Side-chain changes in a nanobody against LsrG

The starting design is a nanobody that sits with all three CDR loops against the autoinducer 2-degrading protein LsrG from Lacipirellulaceae, covering an exposed strand and the helices beside it. The structures are computational models, and every effect on binding described here is computed, not measured in an experiment.

Target: MIALSVKFDVAPEHVEAFRVAVLQHAKNSLGEEGCRRFDVCIDPEDAQRFFLYEMYDDKEALEVHRAADYFTKFGDTIENWVTDKDISLWKLASATAADAV

Starting nanobody: DVQLVESGGGLVNPGGSLRLSCAASGRFRSALAIGWFRQAPGKEREFVVAIDVTGSTLDAVSLEGRFTISRDNAKNTVYLQINSLRPEDTAVYYCASRNPFREALSDVEEDYRYWGQGTLVTVSS

A model of the two together, with the target as the first chain:
């Protein structure tokens, strides 16, 4: 199982539109058989900074995700709103689910 | 700005090996799909190989596996290992990146937005 950390810096005039788009992208992504988690987080000190925590069964599941039409549409939508993007890929060493809080 | 800097070119004998580096800096540096192109004297620039952020690769079929691409995400650097060098491999080698929001691999030069300065590889004849 692989974990993906994605961080976006968003231009201030586009933050609300980005929030709508990324939440829809998370819903679309969670419809995939191989996508196990897609959390959208906002920096409590900077509303322009978003952190996406994603989990996929394997590299093939991630390739299916990147090939989806809504992935391409999301990229097209946000391209001019985003001022920086950071991606890091992680191997999941332990899958621990806390009770819902 | 995204910046790409190639290094590692030089003069080698036939049958030798070189490792080229492409160091990415600036915005989006960890989110780049990187491709290698080369331009031999008097020829059009041609695709060699590409790697995406996950390590998946696309190779030019005609190069017979002599070119191996890898990435070190901690250093934001992509490497091109060239083995069994031949005189026809003499070229300027360029690294280039796609738009960080276009993550699919591509062998089409026009899909690449950011380009390095190139590094010369000369294989003695």
């Amino acid at each position: 199982m692989i974990a993906l950390s994605v961080k976006f810096d968003v231009a201030p005039e586009h933050v609300e539109a980005f929030r709508v788009a990324v939440l829809q992208h998370a819903k679309n992504s969670l419809g995939e058989e191989g996508c196990r988690r897609f959390d959208v987080c906002i920096d409590p000190e900077d509303a322009q900074r978003f952190f996406l925590y994603e989990m996929y069964d394997d590299k093939e599941a991630l390739e299916v995700h990147r090939a989806a039409d809504y992935f391409t549409k999301f990229g097209d939508t946000i391209e001019n709103w985003v001022t920086d993007k950071d991606i890091s890929l992680w191997k999941l060493a332990s899958a621990t689910a806390a009770d819902a809080v | 700005d995204v910046q790409l800097v190639e290094s590692g070119g030089g003069l080698v004998n036939p049958g030798g090996s070189l490792r080229l580096s492409c160091a990415a800096s600036g915005r989006f540096r960890s989110a780049l799909a990187i491709g290698w192109f080369r331009q031999a004297p008097g020829k059009e620039r041609e695709f060699v190989v590409a790697i995406d952020v996950t390590g998946s690769t696309l190779d030019a079929v005609s190069l017979e596996g002599r070119f191996t691409i890898s990435r070190d995400n901690a250093k934001n650097t992509v490497y091109l290992q060239i083995n069994s060098l031949r005189p026809e491999d003499t070229a300027v080698y360029y690294c280039a990146s796609r738009n960080p929001f276009r993550e699919a691999l591509s062998d089409v030069e026009e899909d690449y937005r950011y380009w390095g300065q190139g590094t010369l590889v000369t294989v003695s004849s």

Numbering runs sequentially along each chain, with no antibody scheme. In CDR1, R27, F28, S30 and A31 follow the target strand from T83 to I87. CDR2 faces the target helix carrying K59, L62, E63 and R66. In CDR3, F101 lies against the target's G75, I78, E79, V82 and K85, while R102, E103 and R113 form salt bridges with its D76, K85 and E79, respectively. Each variant is built on and compared with the best design so far, the reference.

The first variant changes S to Y at position 30, T to F at position 54 and N to K at position 99. The serine hydrogen bonds to the target's D86 and I87 backbone, the threonine touches its K59 and L62, and the asparagine bonds to its E79. The variant ranks lower. F54 finds a broad patch of target (L4, L62, R66, I87 and L89) and K99 pairs with E79, but Y30 only grazes K85. The nanobody's F28 and P100 also lose backbone hydrogen bonds, so a weaker hold on the strand may outweigh the gains.

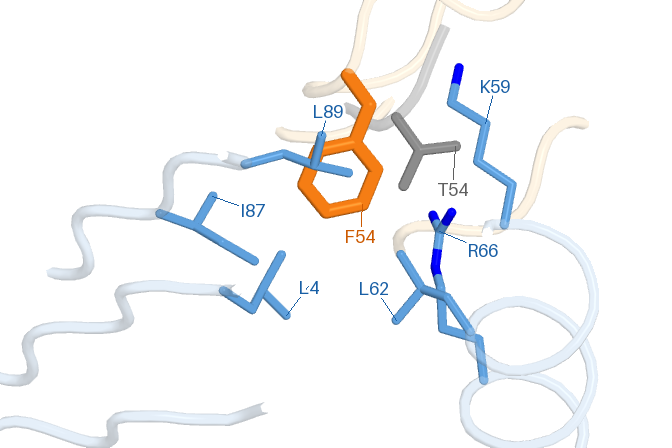
T to F at position 54 beside the target's L4, L62, R66, I87 and L89, with the old side chain gray, the new one orange and target residues blue. Only one of the repeated predictions is pictured each time, with dashes for its possible hydrogen bonds; the text goes by what most predictions agree on, which may be fewer bonds.

Again from the start come T to W at position 54, F to D at position 101 and R to H at position 102. These replace the contacts with the target's K59 and L62, its patch around I78 and V82, and its D76. The combination is predicted to be severely damaging, and the model cannot place the nanobody reliably. A carboxylate in a largely nonpolar site next to the target's E79 is a plausible culprit, though the other changes could contribute.

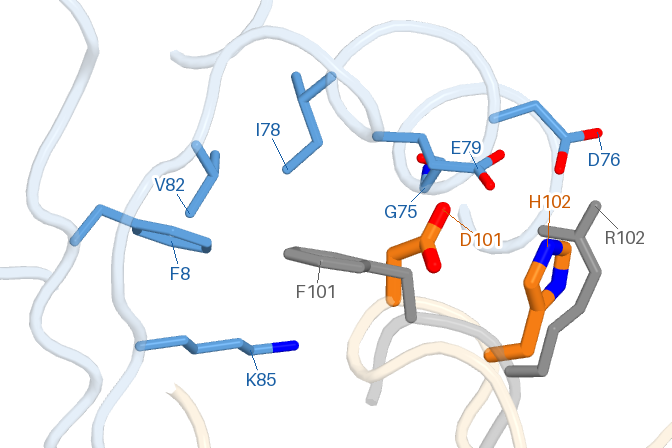
F to D at position 101 and R to H at position 102, with the target's G75, D76, I78, E79 and V82.

Next are R to K at position 27, G to T at position 55 and F to I at position 101. The arginine bonds to the backbone of the target's T83, the glycine brushes its K59, and the phenylalanine covers its I78 patch. This variant is expected to enhance affinity and becomes the reference. On the target, K27 rests against D84, T55 hydrogen bonds to K59, and I101 reaches the same residues as the ring did. The new contacts may help, but no single change can take the credit.

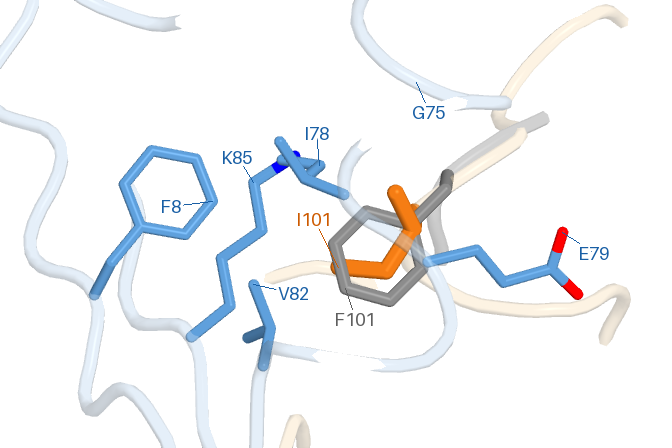
F to I at position 101, with the target's G75, I78, E79, V82 and K85.

Another variant takes K to R at position 27, S to N at position 30 and T to G at position 55, where the old residues meet the target's D84, its D86 and I87, and its K59. It is inferior by the score. R27 regains the bond to the target's T83 and N30 holds its D86, but the bond to its I87 backbone and the threonine's bonds to K59 disappear. Those losses could matter in this background.

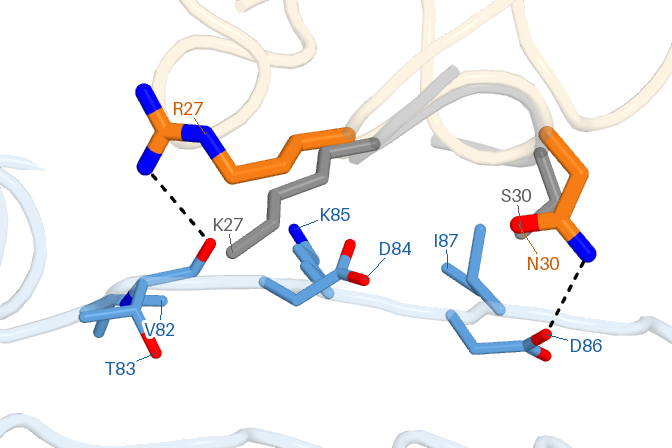
S to N at position 30 and K to R at position 27, along the target strand from V82 to I87.

K to R at position 27 is then paired with A to S at position 31 and I to F at position 101. In the reference these touch the target's D84, K85 and I78 patch, respectively. The result ranks lower, even though S31 adds a hydrogen bond to the target's K85 backbone and F101 covers the same patch. R27 trades D84 for T83 and some packing elsewhere is lost, but the contacts give no clear explanation.

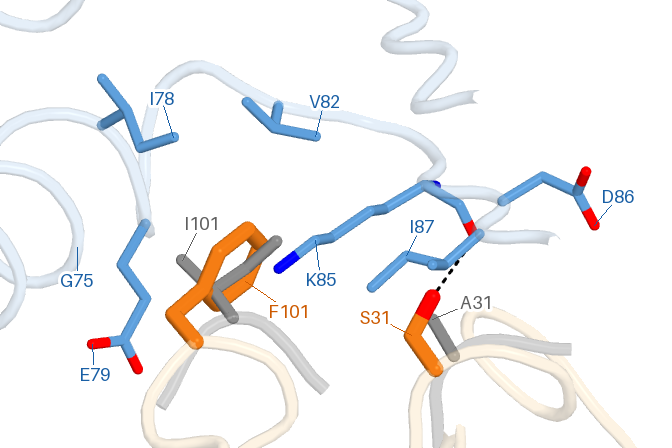
I to F at position 101 and A to S at position 31, with the target's I78, V82, K85 and I87.

With D to T at position 52, T to G at position 55 and I to F at position 101, the residues replaced are those bridging to the target's R66, bonding to its K59 and filling its I78 patch. The set is predicted to be tolerated, ranking about level, and the reference stays. T52 hardly reaches the target, but the nanobody's T54 now bonds to both R66 and the K59 backbone, which may compensate.

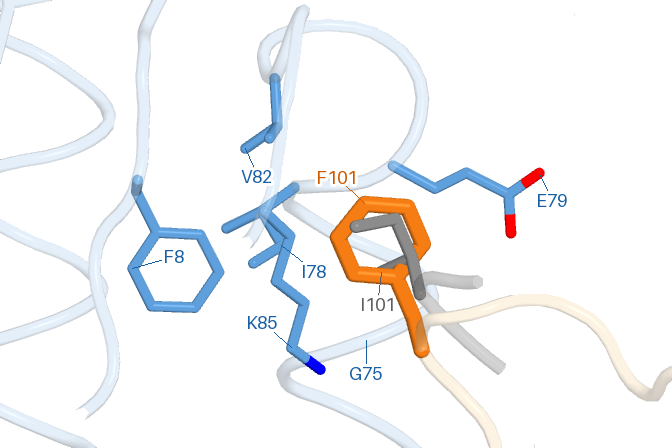
I to F at position 101, with the target's F8, G75, I78, E79, V82 and K85.

The next variant has F to W at position 28, S to N at position 30 and E to Y at position 103. F28 lies along the target's V82 to K85, S30 bonds to its D86 and I87, and E103 bridges its R66 and K85. Predicted affinity falls sharply, and no dependable bound structure emerges. Tyrosine cannot balance those positive charges, and tryptophan may be too large for its site.

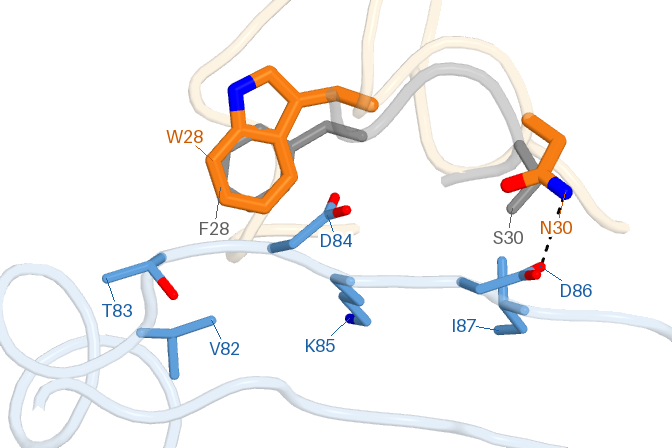
F to W at position 28 and S to N at position 30, beside the target's V82 to I87.

S to N at position 30 also appears with D to T at position 52 and I to F at position 101, replacing contacts with the target's D86 and I87, its R66, and its I78 patch. This combination is superior by the score and becomes the reference. N30 bonds to and packs against the target's D86 and pairs backbone to backbone with its I87, while the nanobody's T54 bonds to R66. Asparagine featured in lower-ranking variants too, so any benefit seems to depend on its companions.

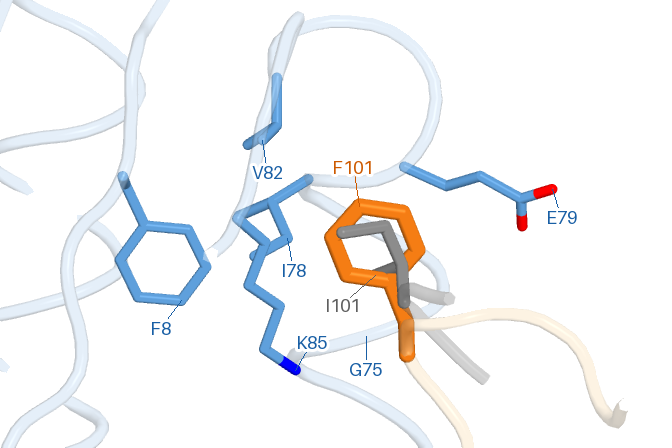
I to F at position 101, among the target's G75, I78, E79, V82 and K85.

On that background come T to G at position 55, N to S at position 99 and V to S at position 108. The threonine bonds to the target's K59, the asparagine bonds to its E79, and the valine has no lasting contact. The changes are predicted to be advantageous, and all three carry forward. G55 and S99 only skim the target, S108 stays clear, and the nanobody's K27 regains contact with D84. That hardly explains the gain, but the lost hydrogen bonds appear dispensable here.

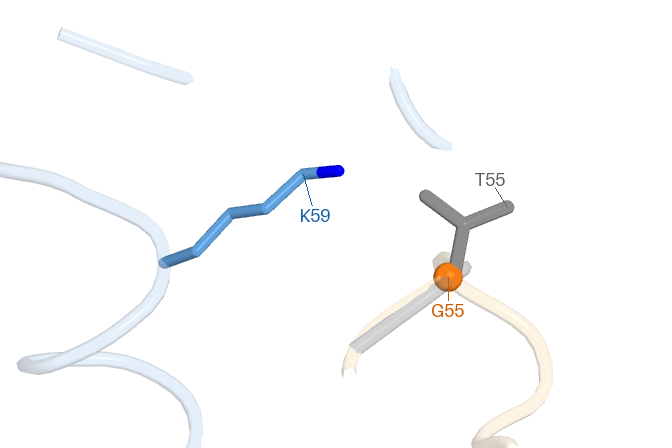
T to G at position 55, near the target's K59.

Now take F to R at position 28, V to L at position 53 and R to Y at position 102, whose old side chains meet the target's V82 to K85, its I87 and its D76. The variant ranks far lower, with no trustworthy placement on the target. Putting a positive charge near the target's K85 while removing the partner of its D76 is likely costly.

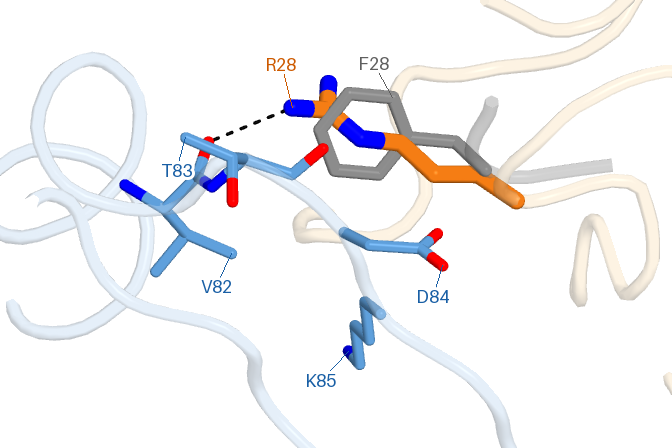
F to R at position 28, with the target's V82, T83, D84 and K85.

F to W at position 28 returns alongside F to I at position 101 and E to N at position 103. The originals contact the target's strand, its I78 patch, and its R66, F71, K85 and I87. This is expected to reduce affinity greatly, and the binding mode is left unresolved. I101 has been accommodated before, so suspicion falls on the larger ring and the missing charge.

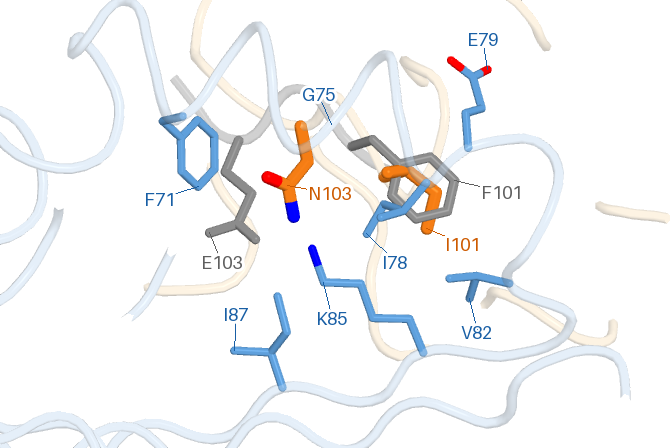
F to I at position 101 and E to N at position 103, with the target's F71, I78, V82, K85 and I87.

Within CDR3, a variant combines P to E at position 100, F to N at position 101 and E to Y at position 103. The proline's backbone bonds to the target's K85, next to the ring on its I78 patch and the glutamate bridging its R66 and K85. By the score it is far inferior, and the model settles on no convincing complex. Loop rigidity, nonpolar packing and charge pairing are probably all compromised.

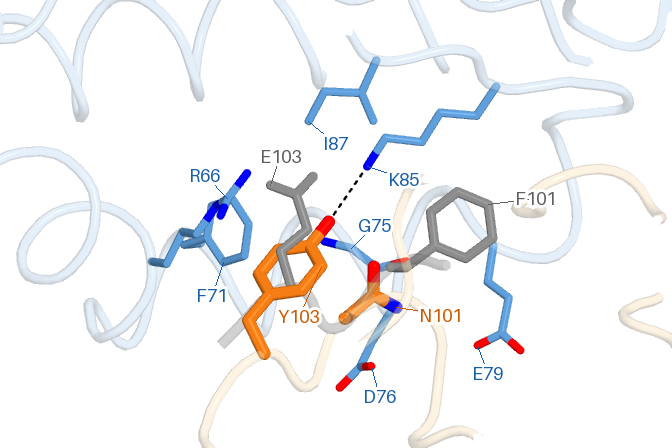
F to N at position 101 and E to Y at position 103, with the target's R66, F71, G75, E79 and K85.

Then there are N to G at position 30, V to I at position 53 and A to S at position 104. The old residues touch the target's D86 and I87, its I87, and its R66, respectively. These changes are predicted to be strongly damaging. I53 reaches both I87 and R66, but G30 keeps only a faint contact with I87, and S104 loses R66. The nanobody's R29 takes over backbone bonding to the strand and T54 loses contacts, suggesting that the loops shift unfavorably.

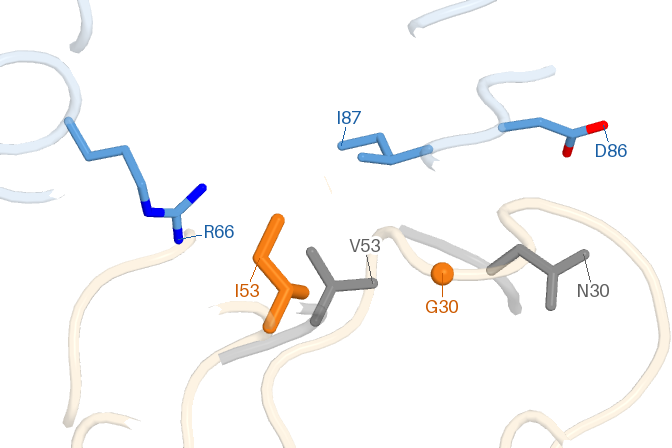
N to G at position 30 and V to I at position 53, with the target's R66, D86 and I87.

A further variant uses A to D at position 31, V to Y at position 53 and S to E at position 56. The alanine packs against the target's K85 and I87, the valine against its I87, and the serine bonds to its E63. It ranks much lower. D31 and Y53 keep those neighbors, and E56 bridges to the target's R66 but sits near its like-charged E63. The nanobody's F28 and N30 lose hydrogen bonds to the strand, so crowding and repulsion are both plausible causes.

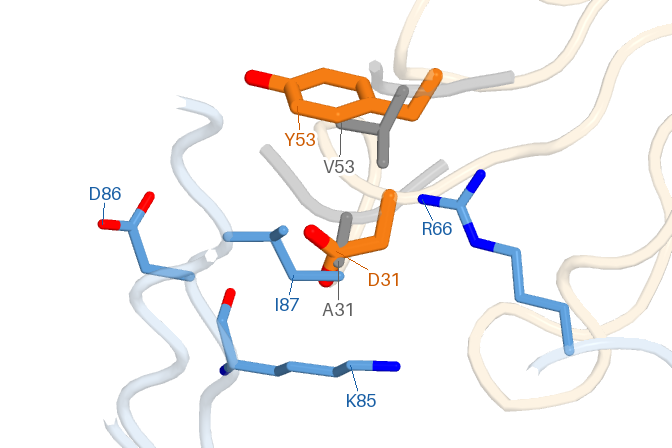
A to D at position 31 and V to Y at position 53, with the target's R66, K85, D86 and I87.

The following changes are K to R at position 27, T to S at position 52 and R to K at position 113. The lysine rests on the target's D84, the threonine grazes its E63 and R66, and the arginine pairs with its E79. The changes are expected to reduce affinity. R27 switches to the target's T83, S52 stays peripheral, and K113 fails to hold E79, perhaps for lack of reach. The backbone pairing of the nanobody's N30 with I87 also goes.

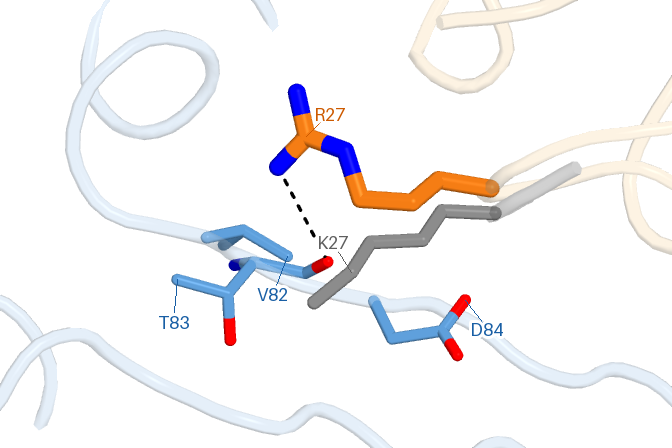
K to R at position 27, with the target's V82, T83 and D84.

Consider also F to Y at position 28, G to W at position 55 and E to Q at position 103. The phenylalanine lines the target strand, the glycine brushes its K59, and the glutamate bridges its R66 and K85. This variant ranks far lower. Y28 keeps most strand contacts and bonds to the target's V82 backbone, and W55 reaches its L89. Q103 still packs against R66 and I87 but forms neither salt bridge, which makes the lost charge a likely cause, though it is not isolated.

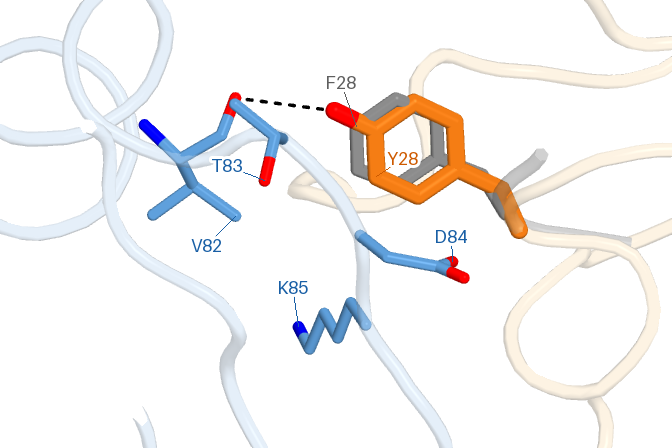
F to Y at position 28, along the target's V82 to K85.

The best design overall ranks far above the start and has a confidently modelled interface. It carries R to K at position 27, S to N at position 30, D to T at position 52, N to S at position 99 and V to S at position 108.

Final nanobody: DVQLVESGGGLVNPGGSLRLSCAASGKFRNALAIGWFRQAPGKEREFVVAITVTGSTLDAVSLEGRFTISRDNAKNTVYLQINSLRPEDTAVYYCASRSPFREALSDSEEDYRYWGQGTLVTVSS

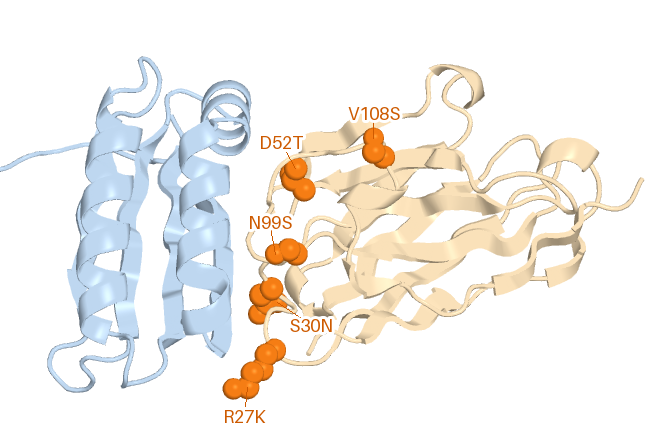
The final complex, with the target pale blue, the nanobody pale orange and side chains that differ from the start as orange spheres.

Since the changes always come in threes, the target's preferences are inferred from combinations. Along the target's V82 to I87, the predictions favor a binder with phenylalanine at 28, a small hydrogen-bonding residue at 30, and compact nonpolar residues at 31 and 53. Lysine at 27 appears preferable to arginine. The target's I78 patch suits a hydrophobic residue at 101, either phenylalanine or isoleucine. Its R66 and K85 call for glutamate at 103, and its D76 and E79 for arginines at 102 and 113. Its K59 to R66 helix is served by small, neutral polar residues at 54 and 56.

The predictions argue against neutralizing 103, making 101 polar, enlarging 28 or 53, and placing an acid beside the target's E63.